Side-chain replacements in a nanobody against ribonuclease P protein component 4

The target was archaeal ribonuclease P protein component 4, or possibly one domain of it: MKDYQRIGLERIKILMQMCRKYPDKAKRYTYLAKKLSMKTGLPIPREYKRWICKNCGEYLIPGKNCTVRLKNKLRIVTCKACGKIKRFNYANK

The starting nanobody, numbered sequentially along its chain, had this sequence: QVQLVESGGGLVQAGGSLRLSCAASRILFDESAWAWFRRAPGKEREFVAAIRWAGGSTYYADSVKGRFTISRDHAKNTVSLQMNSLRPEDTAVYYCAITLGGSSLYSAEEYDYWGQGTRVTVSA

Predicted structure:
């Protein structure tokens, strides 16, 4: 039903938002969001998923576990845990 | 739900080879890791090998290094374990497992999805 999908998606969003509020628990919240996503079949929204390191799975929080540099009108994000580099245009978050 | 199906187990003489395969029923997150664990009669489940799905990094228990090779096939959504130079002490039920993002790939409690297991018997 659409109501259970709305509730499930809202719970995923809350877990992802908690990653920024409680950075020390971000690994746990990201894990729980992934488990809920797999259980419900609902995707993690793109605005949050783009901040999950594709290689190691860390939720990237600037100033905590990744570095951010600006070069050639791109935002360059480097995961401190595994060294993977992700590039955004300035308009992207 | 995710279902994992192992195959390739059987009876083999010491020194022989087997190739295990594990297929997942759904596409998983890129940062997932897949592993093989085994349980010998009367023993606890122990780590054998793991591979990170996207990056391809591999990890092995010391007891199988140089003899076993873990690999992945993105197109088939499978992971395989090539087991060479088999010994009687490799006799066990082998389980495929997937974790969505655990920190320790060696610890069974970090794994979220488990197959039913495939039996490997190595005779002297």

None of these binders was made or assayed, and all structures and effects on binding are predictions.

The first step combined two replacements in the binder's CDR3 loop, L100→I and S103→R. L100 lay against the target's helical residues K34, K35 and M38, with a hydrogen bond from its backbone to K34, while S103 was hydrogen-bonded to target K27. The variant was a poorer predicted binder, so the starting design remained the parent, the best design so far and the basis of the next step. The variant could not be placed reliably on the target. An arginine near K27 may have been repelled, but the two effects could not be separated.

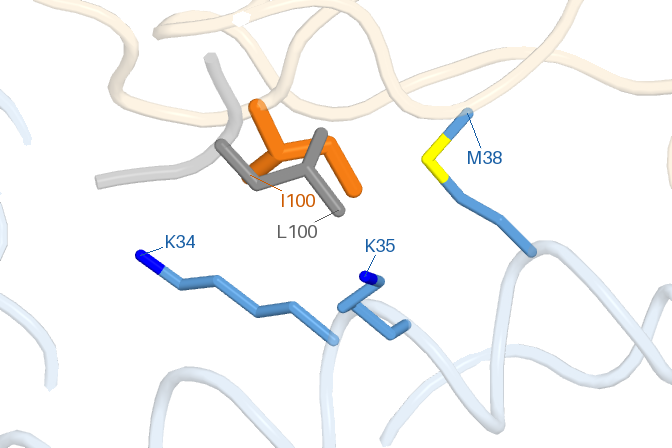
L100→I beside target K34, K35 and M38, with the old side chain in gray, the new one in orange and target residues in blue. These views use one predicted model apiece and draw its polar contacts as dashes; the description keeps to bonds found in a majority of the models.

The second step made L100→V alone, at the same contact with target K34, K35 and M38. This was predicted to weaken binding, and no dependable pose emerged. Valine is shorter than leucine and, like isoleucine, branches next to the backbone, so it may have fitted less well along the lysines' hydrocarbon stems.

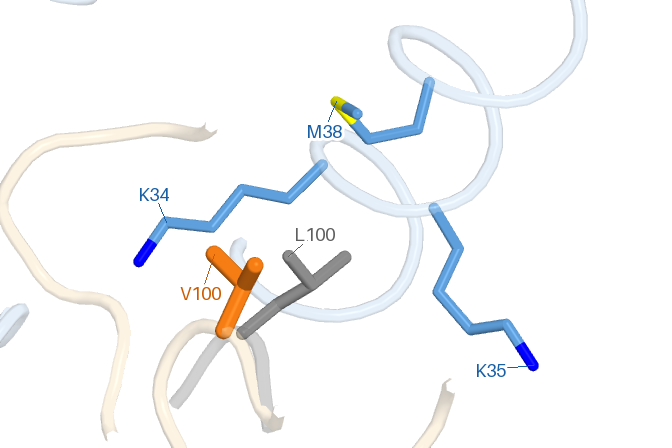
L100→V laid onto the parent's pose, with target K34, K35 and M38.

In CDR2, G55→S added a small polar side chain to a residue that only grazed target N55. The replacement was predicted to be harmful. Its contacts were uncertain, but the loop may have needed a backbone conformation that glycine adopts more easily than other residues.

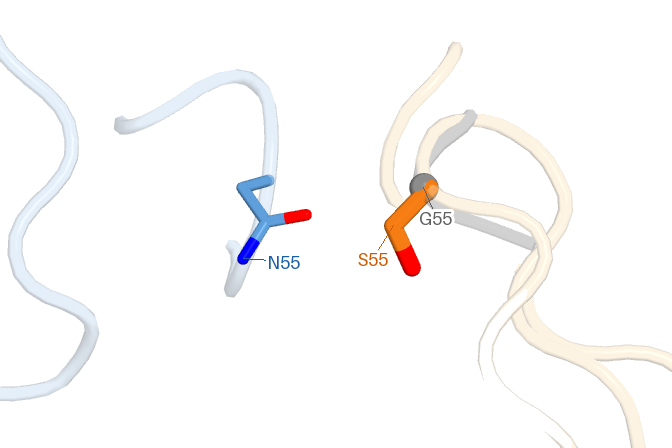
G55→S on the parent's pose, beside target N55.

The next step, F29→L in CDR1, exchanged a ring that rested against target K34, M38 and I44 for a smaller aliphatic group. The result was a poorer predicted binder with no well-defined position on the target. Leucine is also hydrophobic, which suggested that the size or flat shape of the ring mattered.

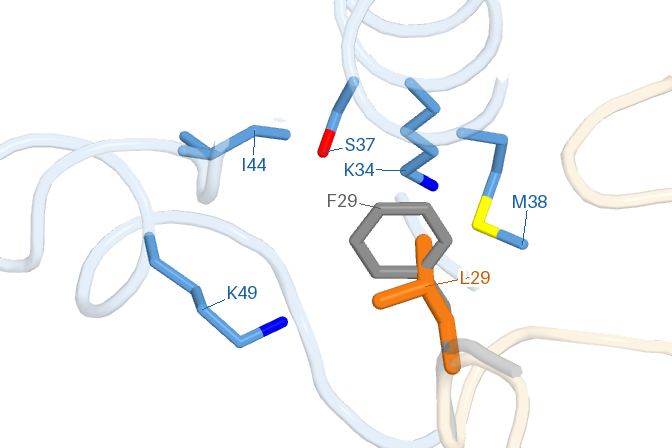
F29→L on the parent's pose, among target K34, S37, M38, I44 and K49.

G55→L put a bulky hydrophobic group at the binder's slight contact with target N55. Binding was predicted to weaken, and the arrangement of the complex was left in doubt. Since serine and leucine both fared worse than glycine, limited room or backbone geometry seemed a likelier cause than polarity.

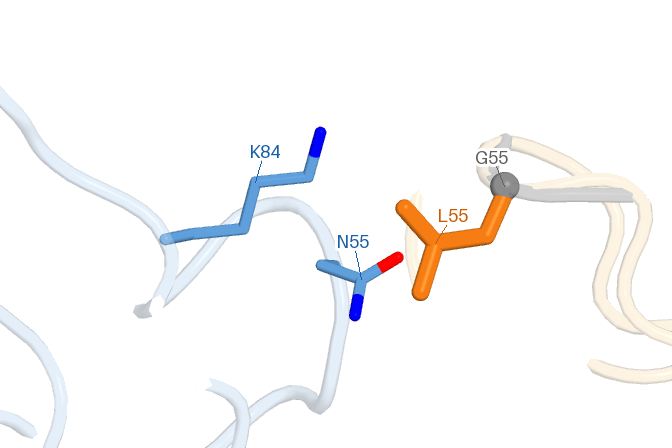
G55→L on the parent's pose, near target N55 and K84.

R26→W replaced a CDR1 arginine that formed a hydrogen bond with the backbone of target M38. The tryptophan variant was a poorer predicted binder. No trustworthy contacts could be assigned, although a rigid ring would plausibly struggle to reach a backbone group accessible to the long, flexible arginine.

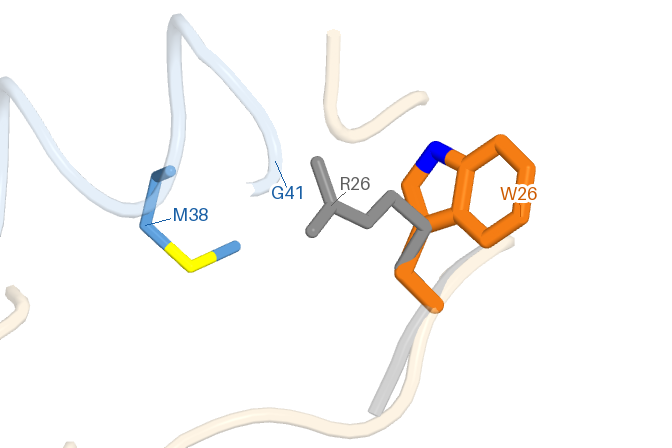
R26→W on the parent's pose, with target M38 and G41.

Two residues along, L28→R introduced a positive charge where the binder's leucine leaned on target M38. This was predicted to be harmful, leaving the starting design as the parent. The variant had no reliable pose; arginine was probably a poor partner for a methionine on a lysine-rich helix.

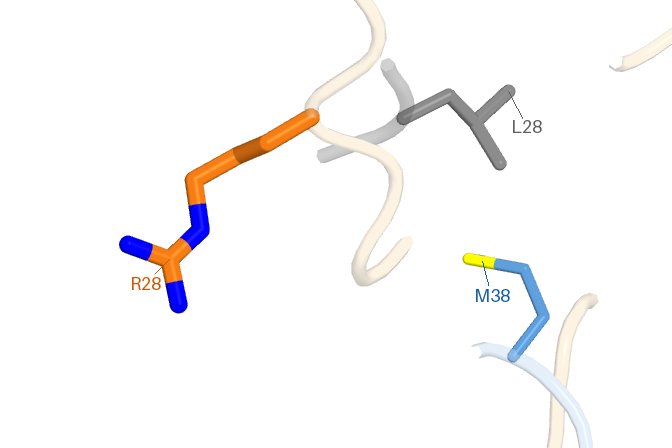
L28→R on the parent's pose, beside target M38.

S32→I replaced a CDR1 serine that had no consistent contact with the target. The variant was a far better predicted binder and became the parent. I32 sat against C56 in a target loop, and the nanobody shifted its pose. Binder F29 left target K34 and I44 for G41 and P43, while binder D30 lost its packing against target K54 and gained a backbone hydrogen bond to K34. The isoleucine probably supplied an extra hydrophobic anchor, though some of the gain may have come from the wider rearrangement.

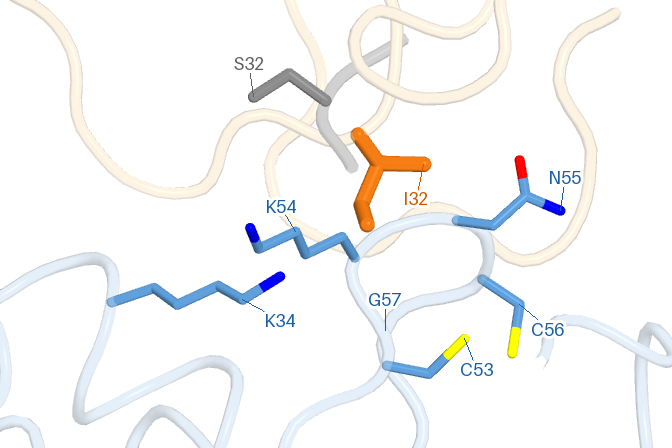
S32→I with target K34 and the loop from C53 to G57.

With I32 in place, G101→Y put a large ring at a CDR3 position that had only brushed target K27 and Y31. It was predicted to weaken binding greatly. The complex could not be modelled with confidence, perhaps because tyrosine crowded the helix or distorted the loop carrying binder L100.

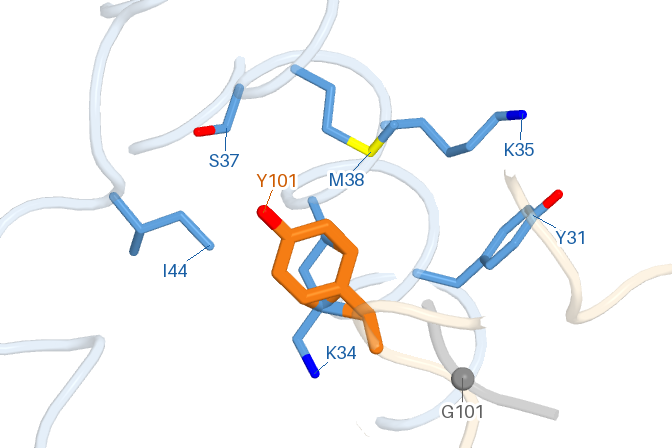
G101→Y with target residues including Y31, K34, K35 and M38.

F29→R replaced the binder's ring, now lying against target G41, L42 and P43, with a charged chain. This gave a much poorer predicted binder whose placement was uncertain. That uncharged stretch of loop presumably suited a broad hydrophobic face and offered little to compensate for burying a charge.

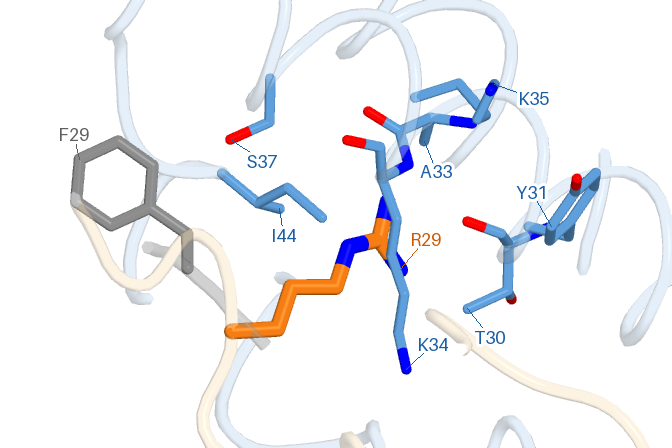
F29→R on the parent's pose, with target residues including Y31, K34, S37 and I44.

I32→Y enlarged the binder side chain that met target C56. The replacement was predicted to be very harmful, and it yielded no convincing pose. Taken with the original serine, it suggested that this site favored a medium-sized aliphatic group over either a small polar one or a long aromatic one.

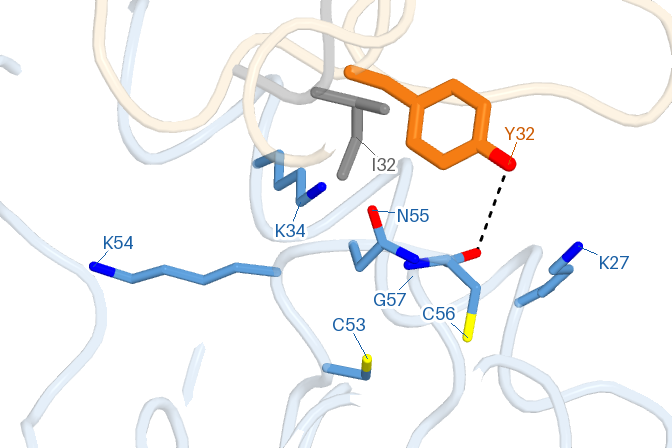
I32→Y with target K27, K34 and the loop from C53 to G57.

In CDR3, Y113→T shortened a side chain that lay against target M38. Predicted binding weakened sharply, and the S32→I design stayed the parent. The new contacts were unresolved, but threonine was probably too short to cover the methionine, and the ring may also have supported the shape of CDR3.

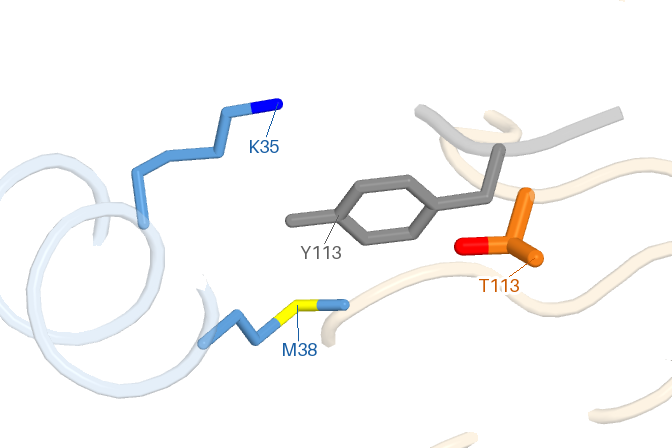
Y113→T beside target K35 and M38.

A54→F placed a ring in CDR2, where the alanine touched target K54. This was predicted to strengthen binding and was carried forward. F54 kept that contact and also reached target N55 and K84, although binder L100 and Y113 no longer lay against target M38. Aromatic rings can lie along lysine side chains and interact with their charged ends, which may have outweighed those losses.

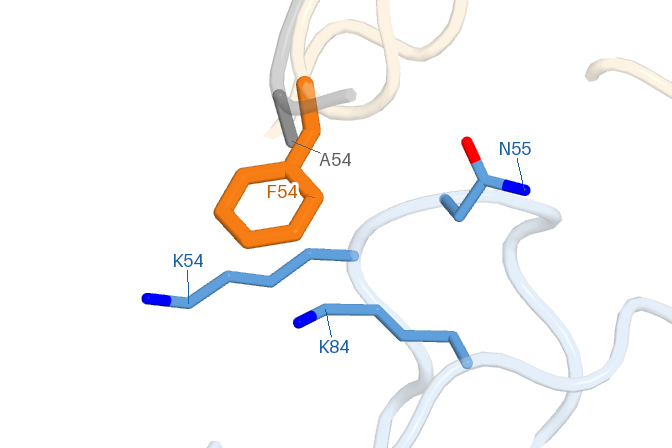
A54→F among target K54, N55 and K84.

On this parent, R26→I removed the binder arginine that was hydrogen-bonded to the backbone of target M38. The variant was a far poorer predicted binder and was set aside. I26 scarcely reached M38, and the contacts of binder F29 with target G41 and binder I32 with target C56 disappeared. As tryptophan had also been unfavorable, the arginine's hydrogen bond may have helped to hold CDR1 as a whole in position.

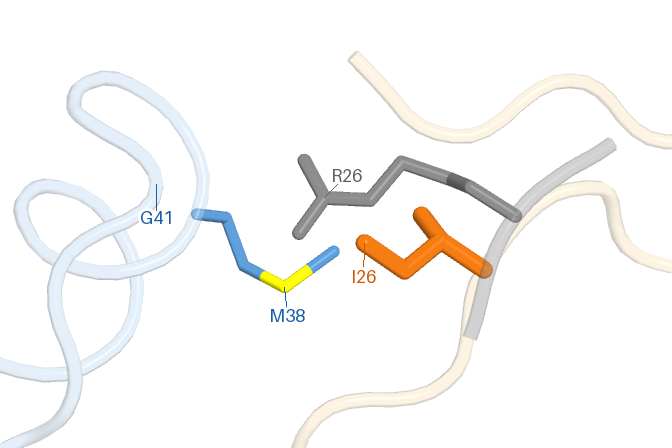
R26→I beside target M38 and G41.

The following step paired L28→I with F54→Y. In the parent, L28 contacted target M38, and F54 contacted target K54, N55 and K84. Together the replacements were predicted to be helpful, and both were kept. I28 stayed on M38, whereas Y54 retained only K54 of its predecessor's partners. Binder R26 now also nestled against M38, and binder Y113 returned to it. A closer enclosure of the methionine could explain the gain, but neither replacement was examined alone, so neither could be given the credit.

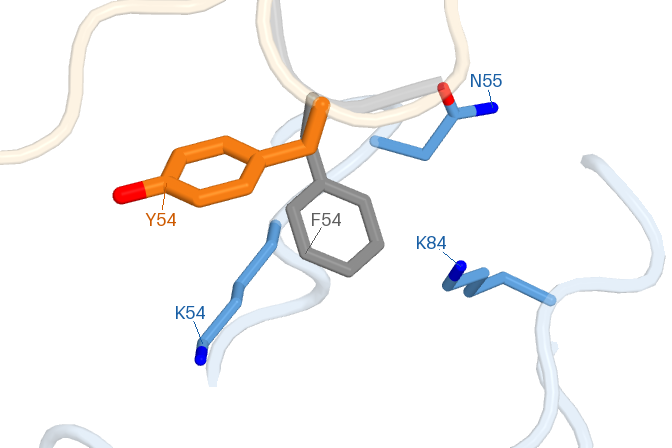
F54→Y with target K54, N55 and K84.

F29→R was then made in the new parent, where the ring lay against target M38, G41, L42 and P43. It was predicted to weaken binding severely and was not retained. The arginine only skimmed those residues and target S37, supporting the inference that this patch needed the close packing of a hydrophobic ring.

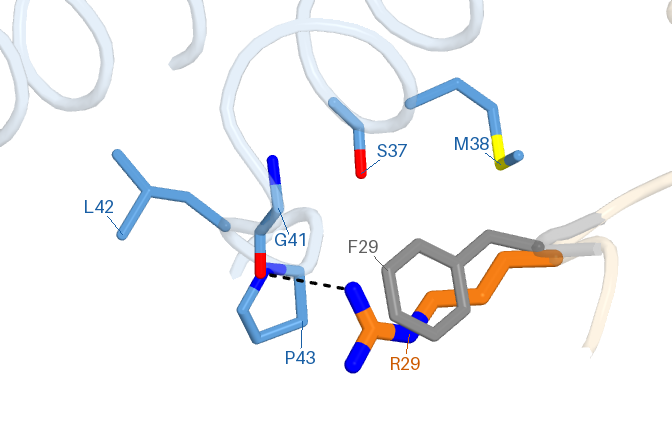
F29→R among target S37, M38, G41, L42 and P43.

The best design overall carried L28→I, S32→I and A54→Y. It was a far better predicted binder than the start, with a confidently modelled interface, and had this sequence: QVQLVESGGGLVQAGGSLRLSCAASRIIFDEIAWAWFRRAPGKEREFVAAIRWYGGSTYYADSVKGRFTISRDHAKNTVSLQMNSLRPEDTAVYYCAITLGGSSLYSAEEYDYWGQGTRVTVSA

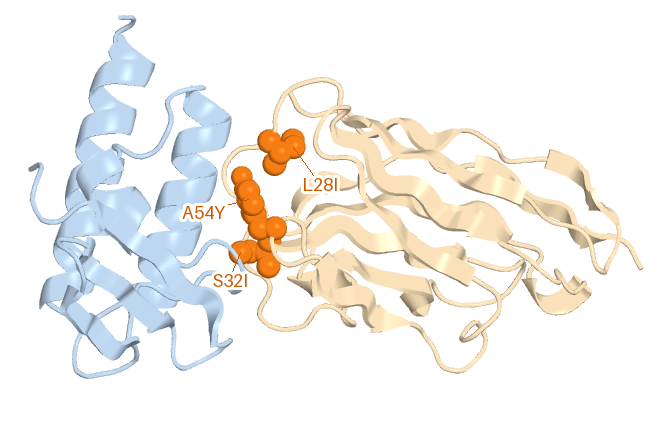
The whole final complex, with the target in pale blue, the binder in pale orange and the side chains that differ from the start as orange spheres.

Along the target's helix, the predictions favored a binder that surrounded M38 with an aliphatic residue at position 28, tyrosine at 113 and an arginine at 26 that could bond to the target backbone. Phenylalanine was preferred at binder position 29, spanning target M38 and the loop from G41 to P43, and leucine at 100, against target Y31, K34 and K35. Binder D30 and D112 formed salt bridges with target K49 and K35, respectively; acidic groups would be expected to suit this basic surface, although neither was varied.

At the target loop from K54 to C56, the predictions favored isoleucine at binder position 32, the source of the largest gain, with an aromatic ring at 54 and glycine at 55. They argued against arginine at binder positions 28 and 29, smaller side chains at 29, 100 and 113, tyrosine at 32 or in place of G101, and hydrophobic substitutes for R26.